# Mutating a nanobody against a fatty acid kinase subunit A-like protein

The starting design is a nanobody that sits across a helix and the neighbouring strand of its target, a fatty acid kinase subunit A-like middle domain-containing protein from unclassified Candidatus Omnitrophota.

Target sequence, possibly a single domain: MITKYALEFILHSKDSSPEIIKNSLAEFGNGLVVSLDSTQKENCNYRVSMITEDPTLVFDLCSQLGRIRSVKVQEAVV

Starting nanobody: QVQLQESGGGLVQPGGSLRLSCAASGTIDDFDFMGWYRQAPGKERELVASIFSGDRAIYAESVEGRFTISRDNVKNTLYLQMNSLKPEDTAMYYCRDFESGSWGQGTQVTVSS

Backbone model:
Amino acid sequence: MITKYALEFILHSKDSSPEIIKNSLAEFGNGLVVSLDSTQKENCNYRVSMITEDPTLVFDLCSQLGRIRSVKVQEAVV
Amino acid sequence: QVQLQESGGGLVQPGGSLRLSCAASGTIDDFDFMGWYRQAPGKERELVASIFSGDRAIYAESVEGRFTISRDNVKNTLYLQMNSLKPEDTAMYYCRDFESGSWGQGTQVTVSS
């Protein structure tokens, strides 16, 4: 059984959009949701949630798009 | 402004161990999400270990079981304990704070007999 992880985090990225983020992450997980985080003061903050087998790859990809904070990671029941 | 300073690199024989440190300072809210990257000659930089809230850690497959990331929140210091080192682990190792985007200057690890 391959361990899957439920990720949630805030991505701050000035040169991005929900579609760009979704396209970058689509191959690396399921249940991908990207939305603009209206609770933040800047319009460049995106809330990202997904299920993935490789959180390290997701974090590496997202770090190239911007800055990451508010990370929550849980092992997911498959 | 966040400043990061790595230390602890060096030359070690295969099978050996090293412990890297990253001292963090500056104007910060917290160091919730930090990680260690490495870059071998001629290769792209790769994230090998990350640590986040509750001191939970995630590792790249290539280092899992051999490397341990940890931190001391009182000293604002991030650690990477590297055991069972292989020649493939030879690289410049960098500490990163993901929220600020700040990088350290790097510390060289060389694994050679």
């Amino acid at each position: 059984m391959i361990t899957k992880y439920a990720l949630e985090f805030i991505l701050h990225s000035k040169d991005s959009s929900p579609e760009i983020i979704k396209n970058s992450l689509a191959e690396f997980g399921n249940g991908l949701v990207v939305s603009l985080d209206s609770t933040q003061k800047e319009n460049c903050n995106y809330r990202v949630s997904m299920i993935t087998e490789d959180p390290t790859l997701v974090f590496d990809l997202c770090s190239q798009l911007g800055r990451i904070r508010s990370v929550k990671v849980q092992e997911a029941v498959v | 402004q966040v400043q990061l300073q790595e230390s602890g690199g060096g030359l070690v024989q295969p099978g050996g161990s090293l412990r890297l440190s990253c001292a963090a300072s500056g104007t910060i809210d917290d160091f919730d999400f930090m990680g260690w990257y490495r870059q071998a000659p001629g290769k792209e930089r790769e994230l090998v270990a990350s640590i986040f809230s509750g001191d939970r850690a995630i590792y790249a497959e290539s280092v899992e079981g051999r490397f341990t990331i940890s931190r001391d929140n009182v000293k604002n210091t991030l650690y990477l304990q590297m055991n069972s080192l292989k020649p493939e682990d030879t690289a410049m190792y960098y500490c990163r704070d993901f929220e600020s985007g700040s990088w350290g200057q790097g510390t060289q690890v060389t694994v050679s007999s």

All structures and binding outcomes here are computed predictions, not measurements. Numbering is sequential along each chain and follows no antibody scheme.

On the target's helix, binder L47 rests against T56 and D60, while binder Y37 and R96 hydrogen-bond to S63. Binder F33, F52, I58 and F98 cover a hydrophobic surface formed by target Y5, P55, F59, I68, V71 and V73. Along the strand, binder F98, S53 and R56 hydrogen-bond to the target's backbone. This design is the first baseline, and a variant's mutations are carried forward only if it improves on the baseline.

## F33L and R56F

Together, F33L and R56F are expected to reduce affinity. In the baseline, F33 touches target F59, I68 and V71, and R56 bonds to the backbone of target V73. A phenylalanine side chain cannot make that bond, but the variant has no reliable placement to confirm this explanation.

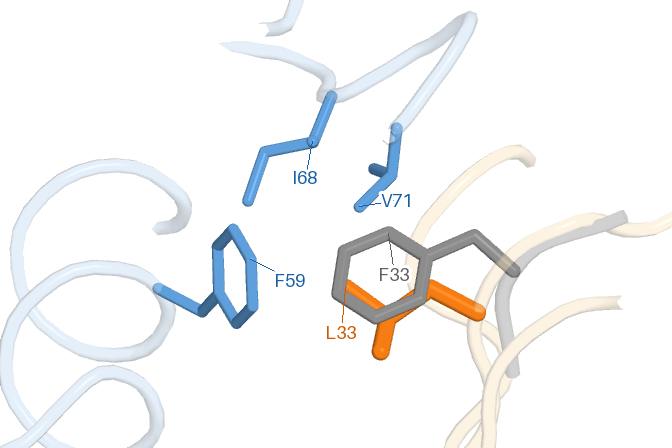
Binder F33L beside target F59, I68 and V71, with the old side chain gray, the new one orange and target residues blue. These views use one predicted model apiece and draw its polar contacts as dashes; the text goes by what most predictions agree on, which may be fewer bonds.

## I58V and E99L

With I58V and E99L, predicted affinity is far lower. Valine shortens the side chain that meets target Y5 and P55, and leucine removes a negative charge beside target R69. Either could matter, and the new contacts are uncertain.

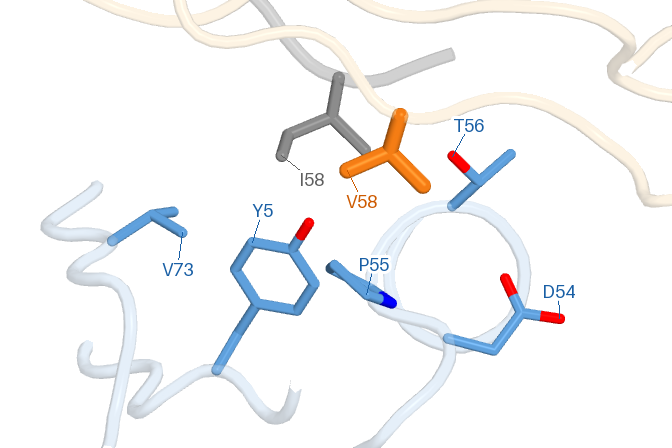
Binder I58V near target Y5, P55 and V73.

## S53G and E99Q

The variant carrying S53G and E99Q is a poorer predicted binder. Glycine lacks the hydroxyl of S53, a residue bonded to the backbone of target V71, and glutamine neutralizes the partner of target R69. No clear binding mode emerges, so weaker polar pairing is only an inference.

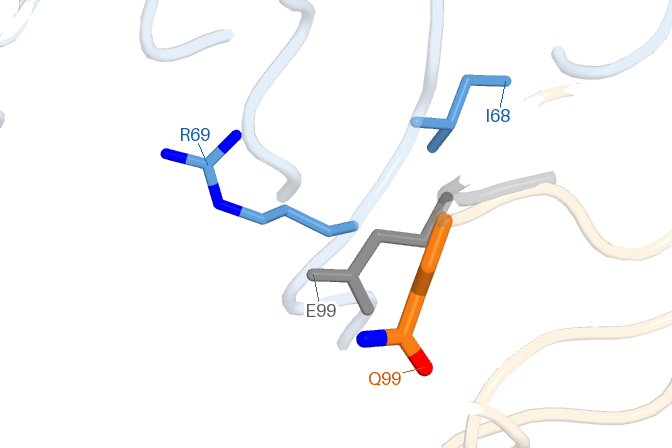
Binder E99Q near target I68 and R69, overlaid on the baseline pose.

## F33L and Y59N

Pairing F33L with Y59N is expected to enhance affinity. Leucine keeps phenylalanine's contacts with target F59, I68 and V71, and binder position 59 only grazes target T56 before and after. These contacts do not explain the gain. Both mutations enter the baseline.

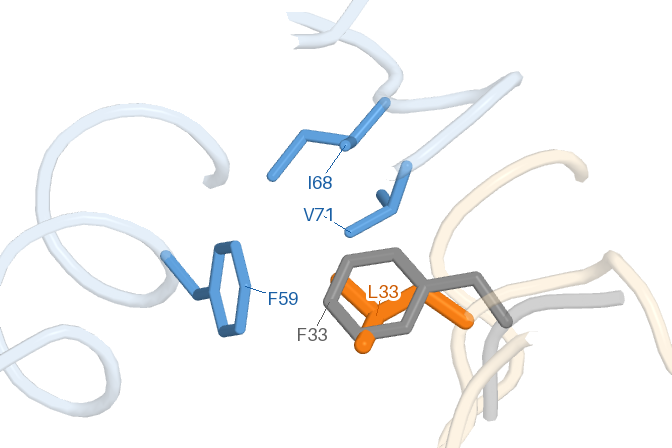
Binder F33L against target F59, I68 and V71.

## F52L and R56Y

F52L with R56Y leaves predicted affinity about the same. Leucine still covers target V71 and V73. Tyrosine trades arginine's bond to the target V73 backbone for contact with V73 and E75 and a hydrogen bond to E75, while binder I58 loses target Y5. Gains and losses may cancel, and the baseline stands.

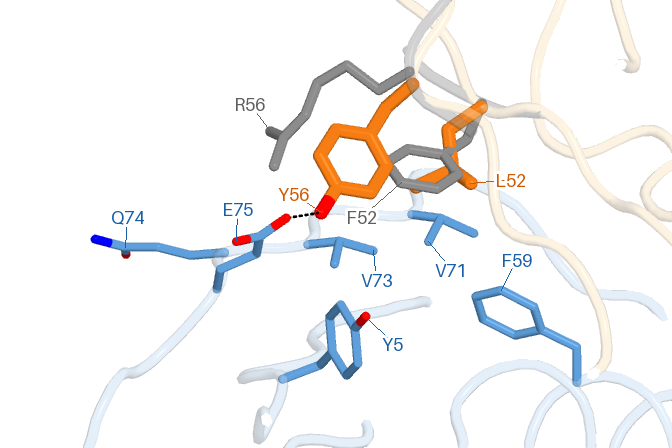
Binder F52L and R56Y near target V71, V73 and E75.

## S50A, N59Y and F98W

The modelled interface deteriorates sharply with S50A, N59Y and F98W. Binder S50 and N59 only brush the helix, whereas F98 lies against target F59, S63 and I68 and pairs with the I68 backbone. Tryptophan may be too bulky there, though its effect is not isolated and the variant's placement is uncertain.

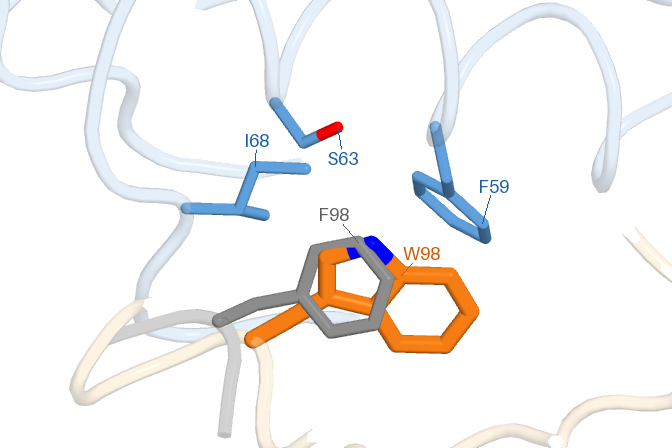
Binder F98W beside target F59, S63 and I68.

## L33T, F98L and S100R

Combining L33T, F98L and S100R is expected to hurt greatly. Two side chains touching target F59 and I68 shrink, and a positive charge arrives where binder S100 bonds to target R67. Poorer burial and repulsion are plausible, but there is no dependable structure to check.

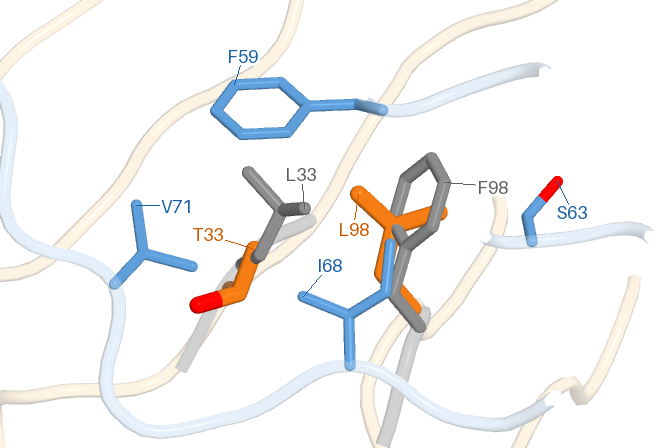
Binder F98L and L33T near target F59, I68 and V71, overlaid on the baseline pose.

## S50V, F52L and R56Y

S50V, F52L and R56Y give a better predicted binder. Valine presses against target F59, which serine hardly reaches. L52 retains target V71 and V73, and Y56 meets target Y5 and V73 and bonds to E75. Binder D32 also gains contacts with target R69 and the S70 backbone. Since F52L and R56Y were neutral as a pair, S50V makes the difference here, probably through added hydrophobic contact. All three join the baseline.

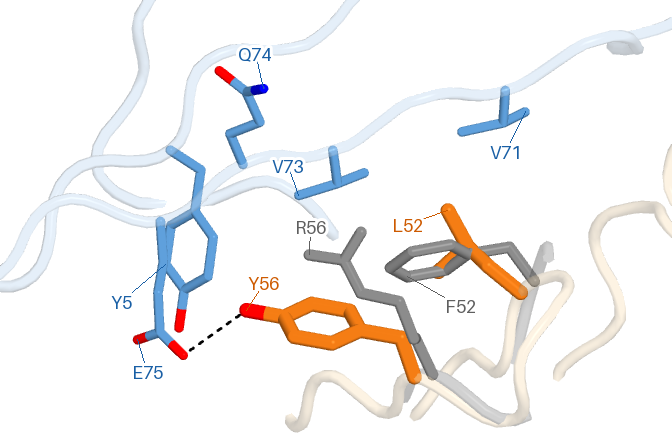
Binder R56Y and F52L near target Y5, V71, V73 and E75.

## R96P and E99R

Predicted affinity is much lower with R96P and E99R, and the nanobody shifts on the target. Proline gives up the hydrogen bond to target S63. R99 only skims target R67, I68 and R69, whereas E99 pairs with the I68 backbone and lies against R69. Backbone strain and charge repulsion could both displace CDR3.

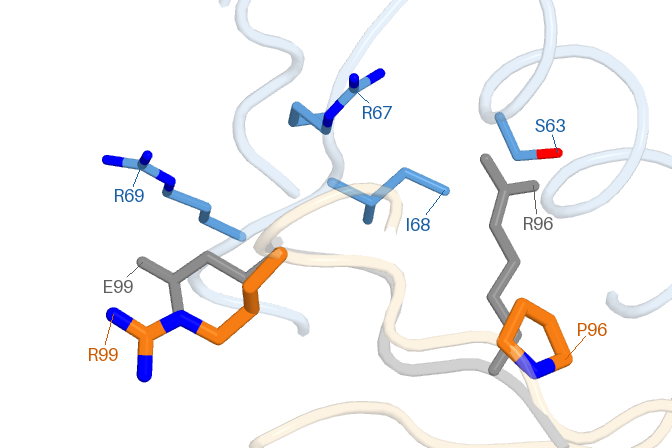
Binder E99R and R96P near target S63, R67, I68 and R69.

## D32E and E99R

D32E with E99R is expected to hurt. E32 keeps the bond to the target S70 backbone but loses aspartate's contact with target R69. R99 puts a positive charge near that same arginine, which likely turns attraction into repulsion.

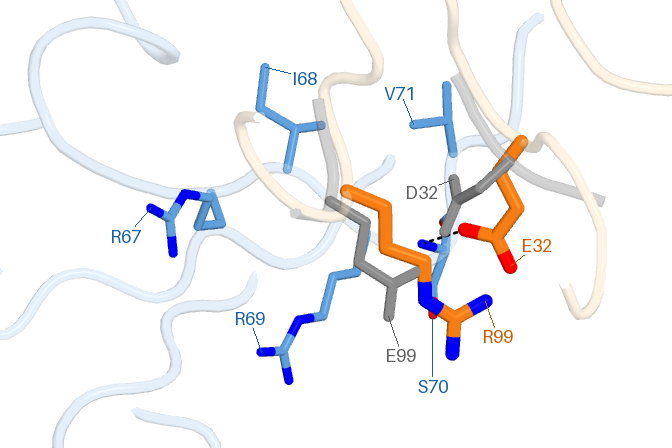
Binder D32E and E99R around target R69 and S70.

## L52N and D55G

The modelled interface improves with L52N and D55G. Asparagine gives up leucine's contact with target V73 but stays against V71 and bonds to its backbone. Binder Y56 gains target Q74 and now bonds to the backbone of E75, while binder L33 loses target I68. Position 55 makes no lasting contact either way, though glycine may help CDR2 turn. Both mutations pass into the baseline, their separate contributions unknown.

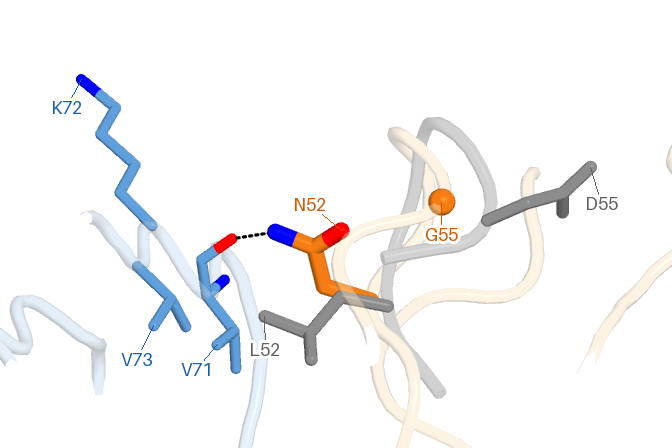
Binder L52N and D55G near target V71, K72 and V73.

## L33N and Y56I

L33N and Y56I make a far poorer predicted binder, with no well-defined orientation. Asparagine brings a polar group to hydrophobic target F59 and V71. Isoleucine lacks the ring and hydroxyl that seem to suit the site around target Y5, V73 and E75.

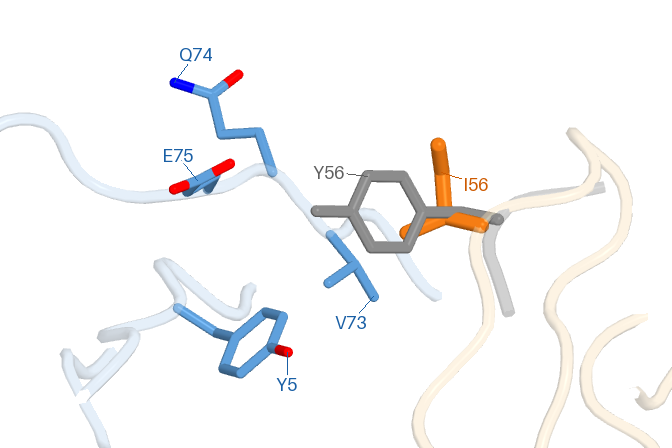
Binder Y56I near target Y5, V73, Q74 and E75, overlaid on the baseline pose.

## Y56R and E99Q

Y56R plus E99Q is expected to reduce affinity substantially. Restoring arginine removes the ring lying against target Y5, V73 and Q74, and glutamine again removes the charge beside target R69. The replacements' own contacts cannot be assigned reliably.

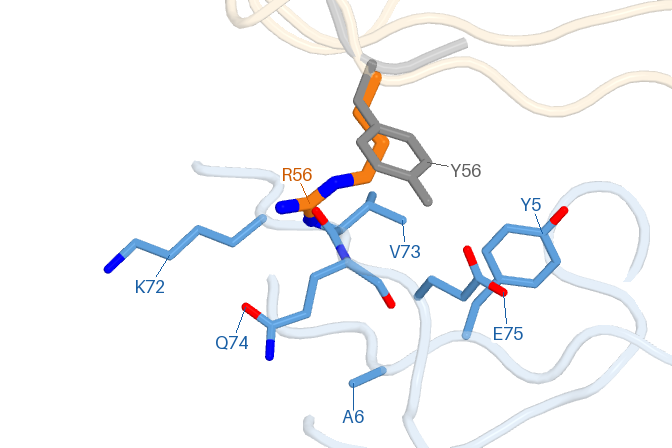
Binder Y56R near target Y5, V73 and E75, overlaid on the baseline pose.

## L33I and E99D

With L33I and E99D, the modelled interface deteriorates severely and the docking becomes uncertain. Both mutations preserve chemical character, so geometry may be the issue: isoleucine branches earlier beside target F59 and V71, and aspartate has less reach toward target R69.

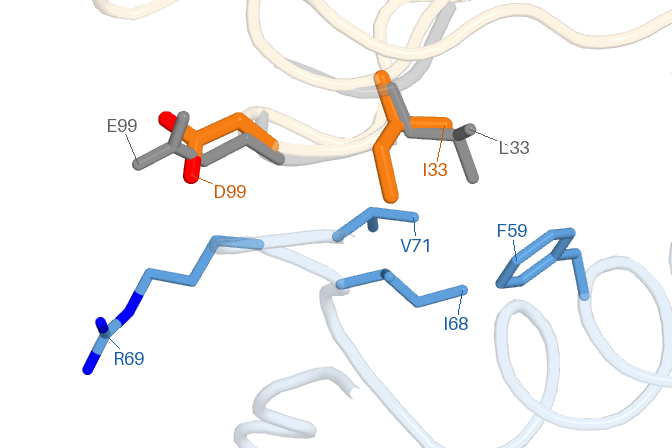
Binder L33I and E99D near target F59, R69 and V71, overlaid on the baseline pose.

## I58W and S100A

Predicted affinity is lower with I58W and S100A. Alanine keeps the backbone bond to target R67, and tryptophan adds target F59 to isoleucine's contacts. Other contacts form too, but binder N52 loses its bond to target V71, and binder D32 and Y37 no longer rest against target R69 and D60, respectively. The larger ring may unsettle its neighbours.

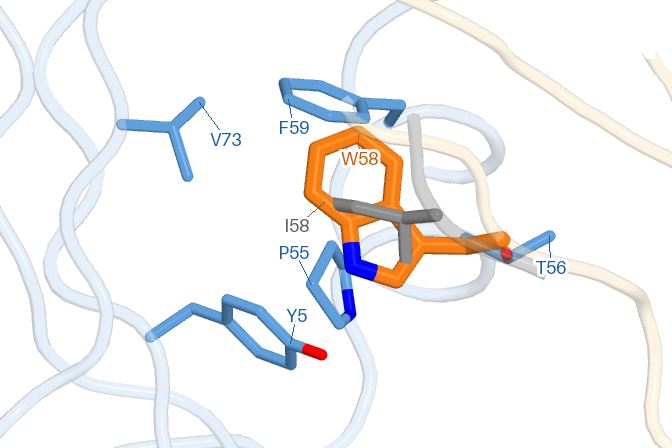
Binder I58W among target Y5, P55, F59 and V73.

## L33Y, F98Q and G101A

L33Y, F98Q and G101A are expected to hurt badly. Tyrosine may crowd target F59 and V71, glutamine removes the ring against target I68, and alanine may stiffen CDR3 near target R67. Without a trustworthy placement, these remain possibilities.

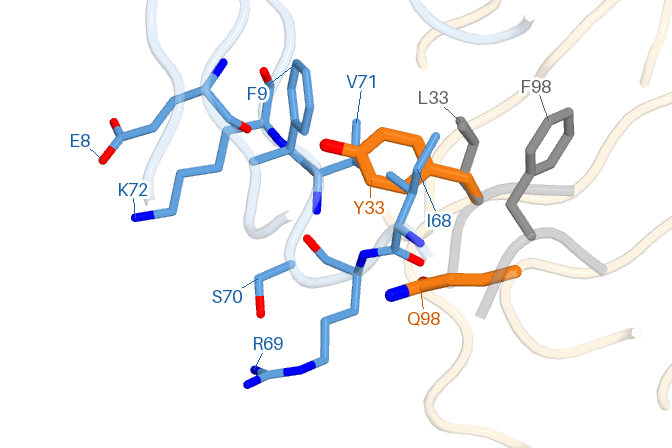
Binder L33Y and F98Q near target I68, R69 and V71, overlaid on the baseline pose.

## Y56W, N59H and F98N

The variant with Y56W, N59H and F98N is a much poorer predicted binder, and its contacts are unresolved. Binder N59 is peripheral, so the likelier causes are losing tyrosine's hydroxyl near target E75 or phenylalanine's ring against target S63 and I68.

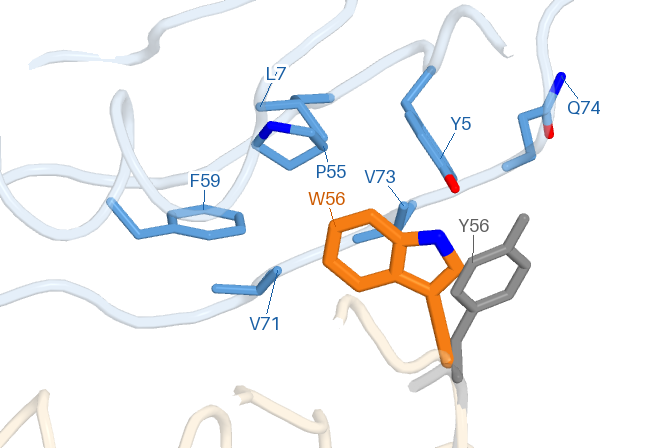
Binder Y56W near target Y5, V73 and Q74, overlaid on the baseline pose.

## N52F and I58V

N52F and I58V are expected to reduce affinity sharply. Phenylalanine reaches target F59, V71 and V73 but forfeits the bond to the V71 backbone, and valine falls short of target V73. Binder V50 also loses target F59, and binder Y56 loses target Q74. Extra bulk at position 52 apparently cannot offset these losses.

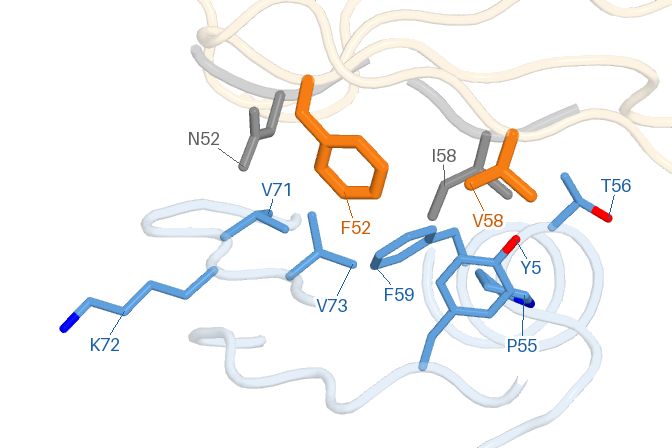
Binder I58V and N52F near target Y5, P55, F59, V71 and V73.

## The resulting design

The best design carries F33L, S50V, F52N, D55G, R56Y and Y59N relative to the start, and is a far better predicted binder with a confidently modelled interface.

Final nanobody: QVQLQESGGGLVQPGGSLRLSCAASGTIDDFDLMGWYRQAPGKERELVAVINSGGYAINAESVEGRFTISRDNVKNTLYLQMNSLKPEDTAMYYCRDFESGSWGQGTQVTVSS

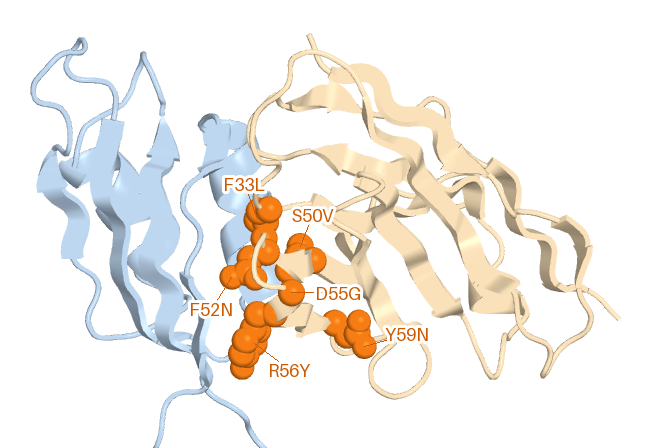
The final complex, with the target pale blue, the binder pale orange and side chains that differ from the start as orange spheres.

## What this target wants

The predictions favor moderately sized aliphatic side chains over the target's hydrophobic surface: binder L33 and V50 at target F59, and binder I58 at target Y5, P55 and V73. Aromatic residues flank them, with binder F98 on target I68 and binder Y56 spanning target Y5, V73 and Q74. Binder Y37, L47 and R96 hold the helix.

Along the strand, the predictions favor hydrogen bonds to the target's backbone, supplied by binder D32, N52 and Y56 and the main chain of F98 and E99. They also favor the acidic D32 and E99 beside target R69.

Every variant replacing binder F98 or E99 has lower predicted affinity, as does every one that shrinks or enlarges I58, although each carries other mutations too. The predictions also argue against positive charge near target R69, polar residues at binder position 33, and bulk that adds contact at the cost of hydrogen bonds to the target's backbone.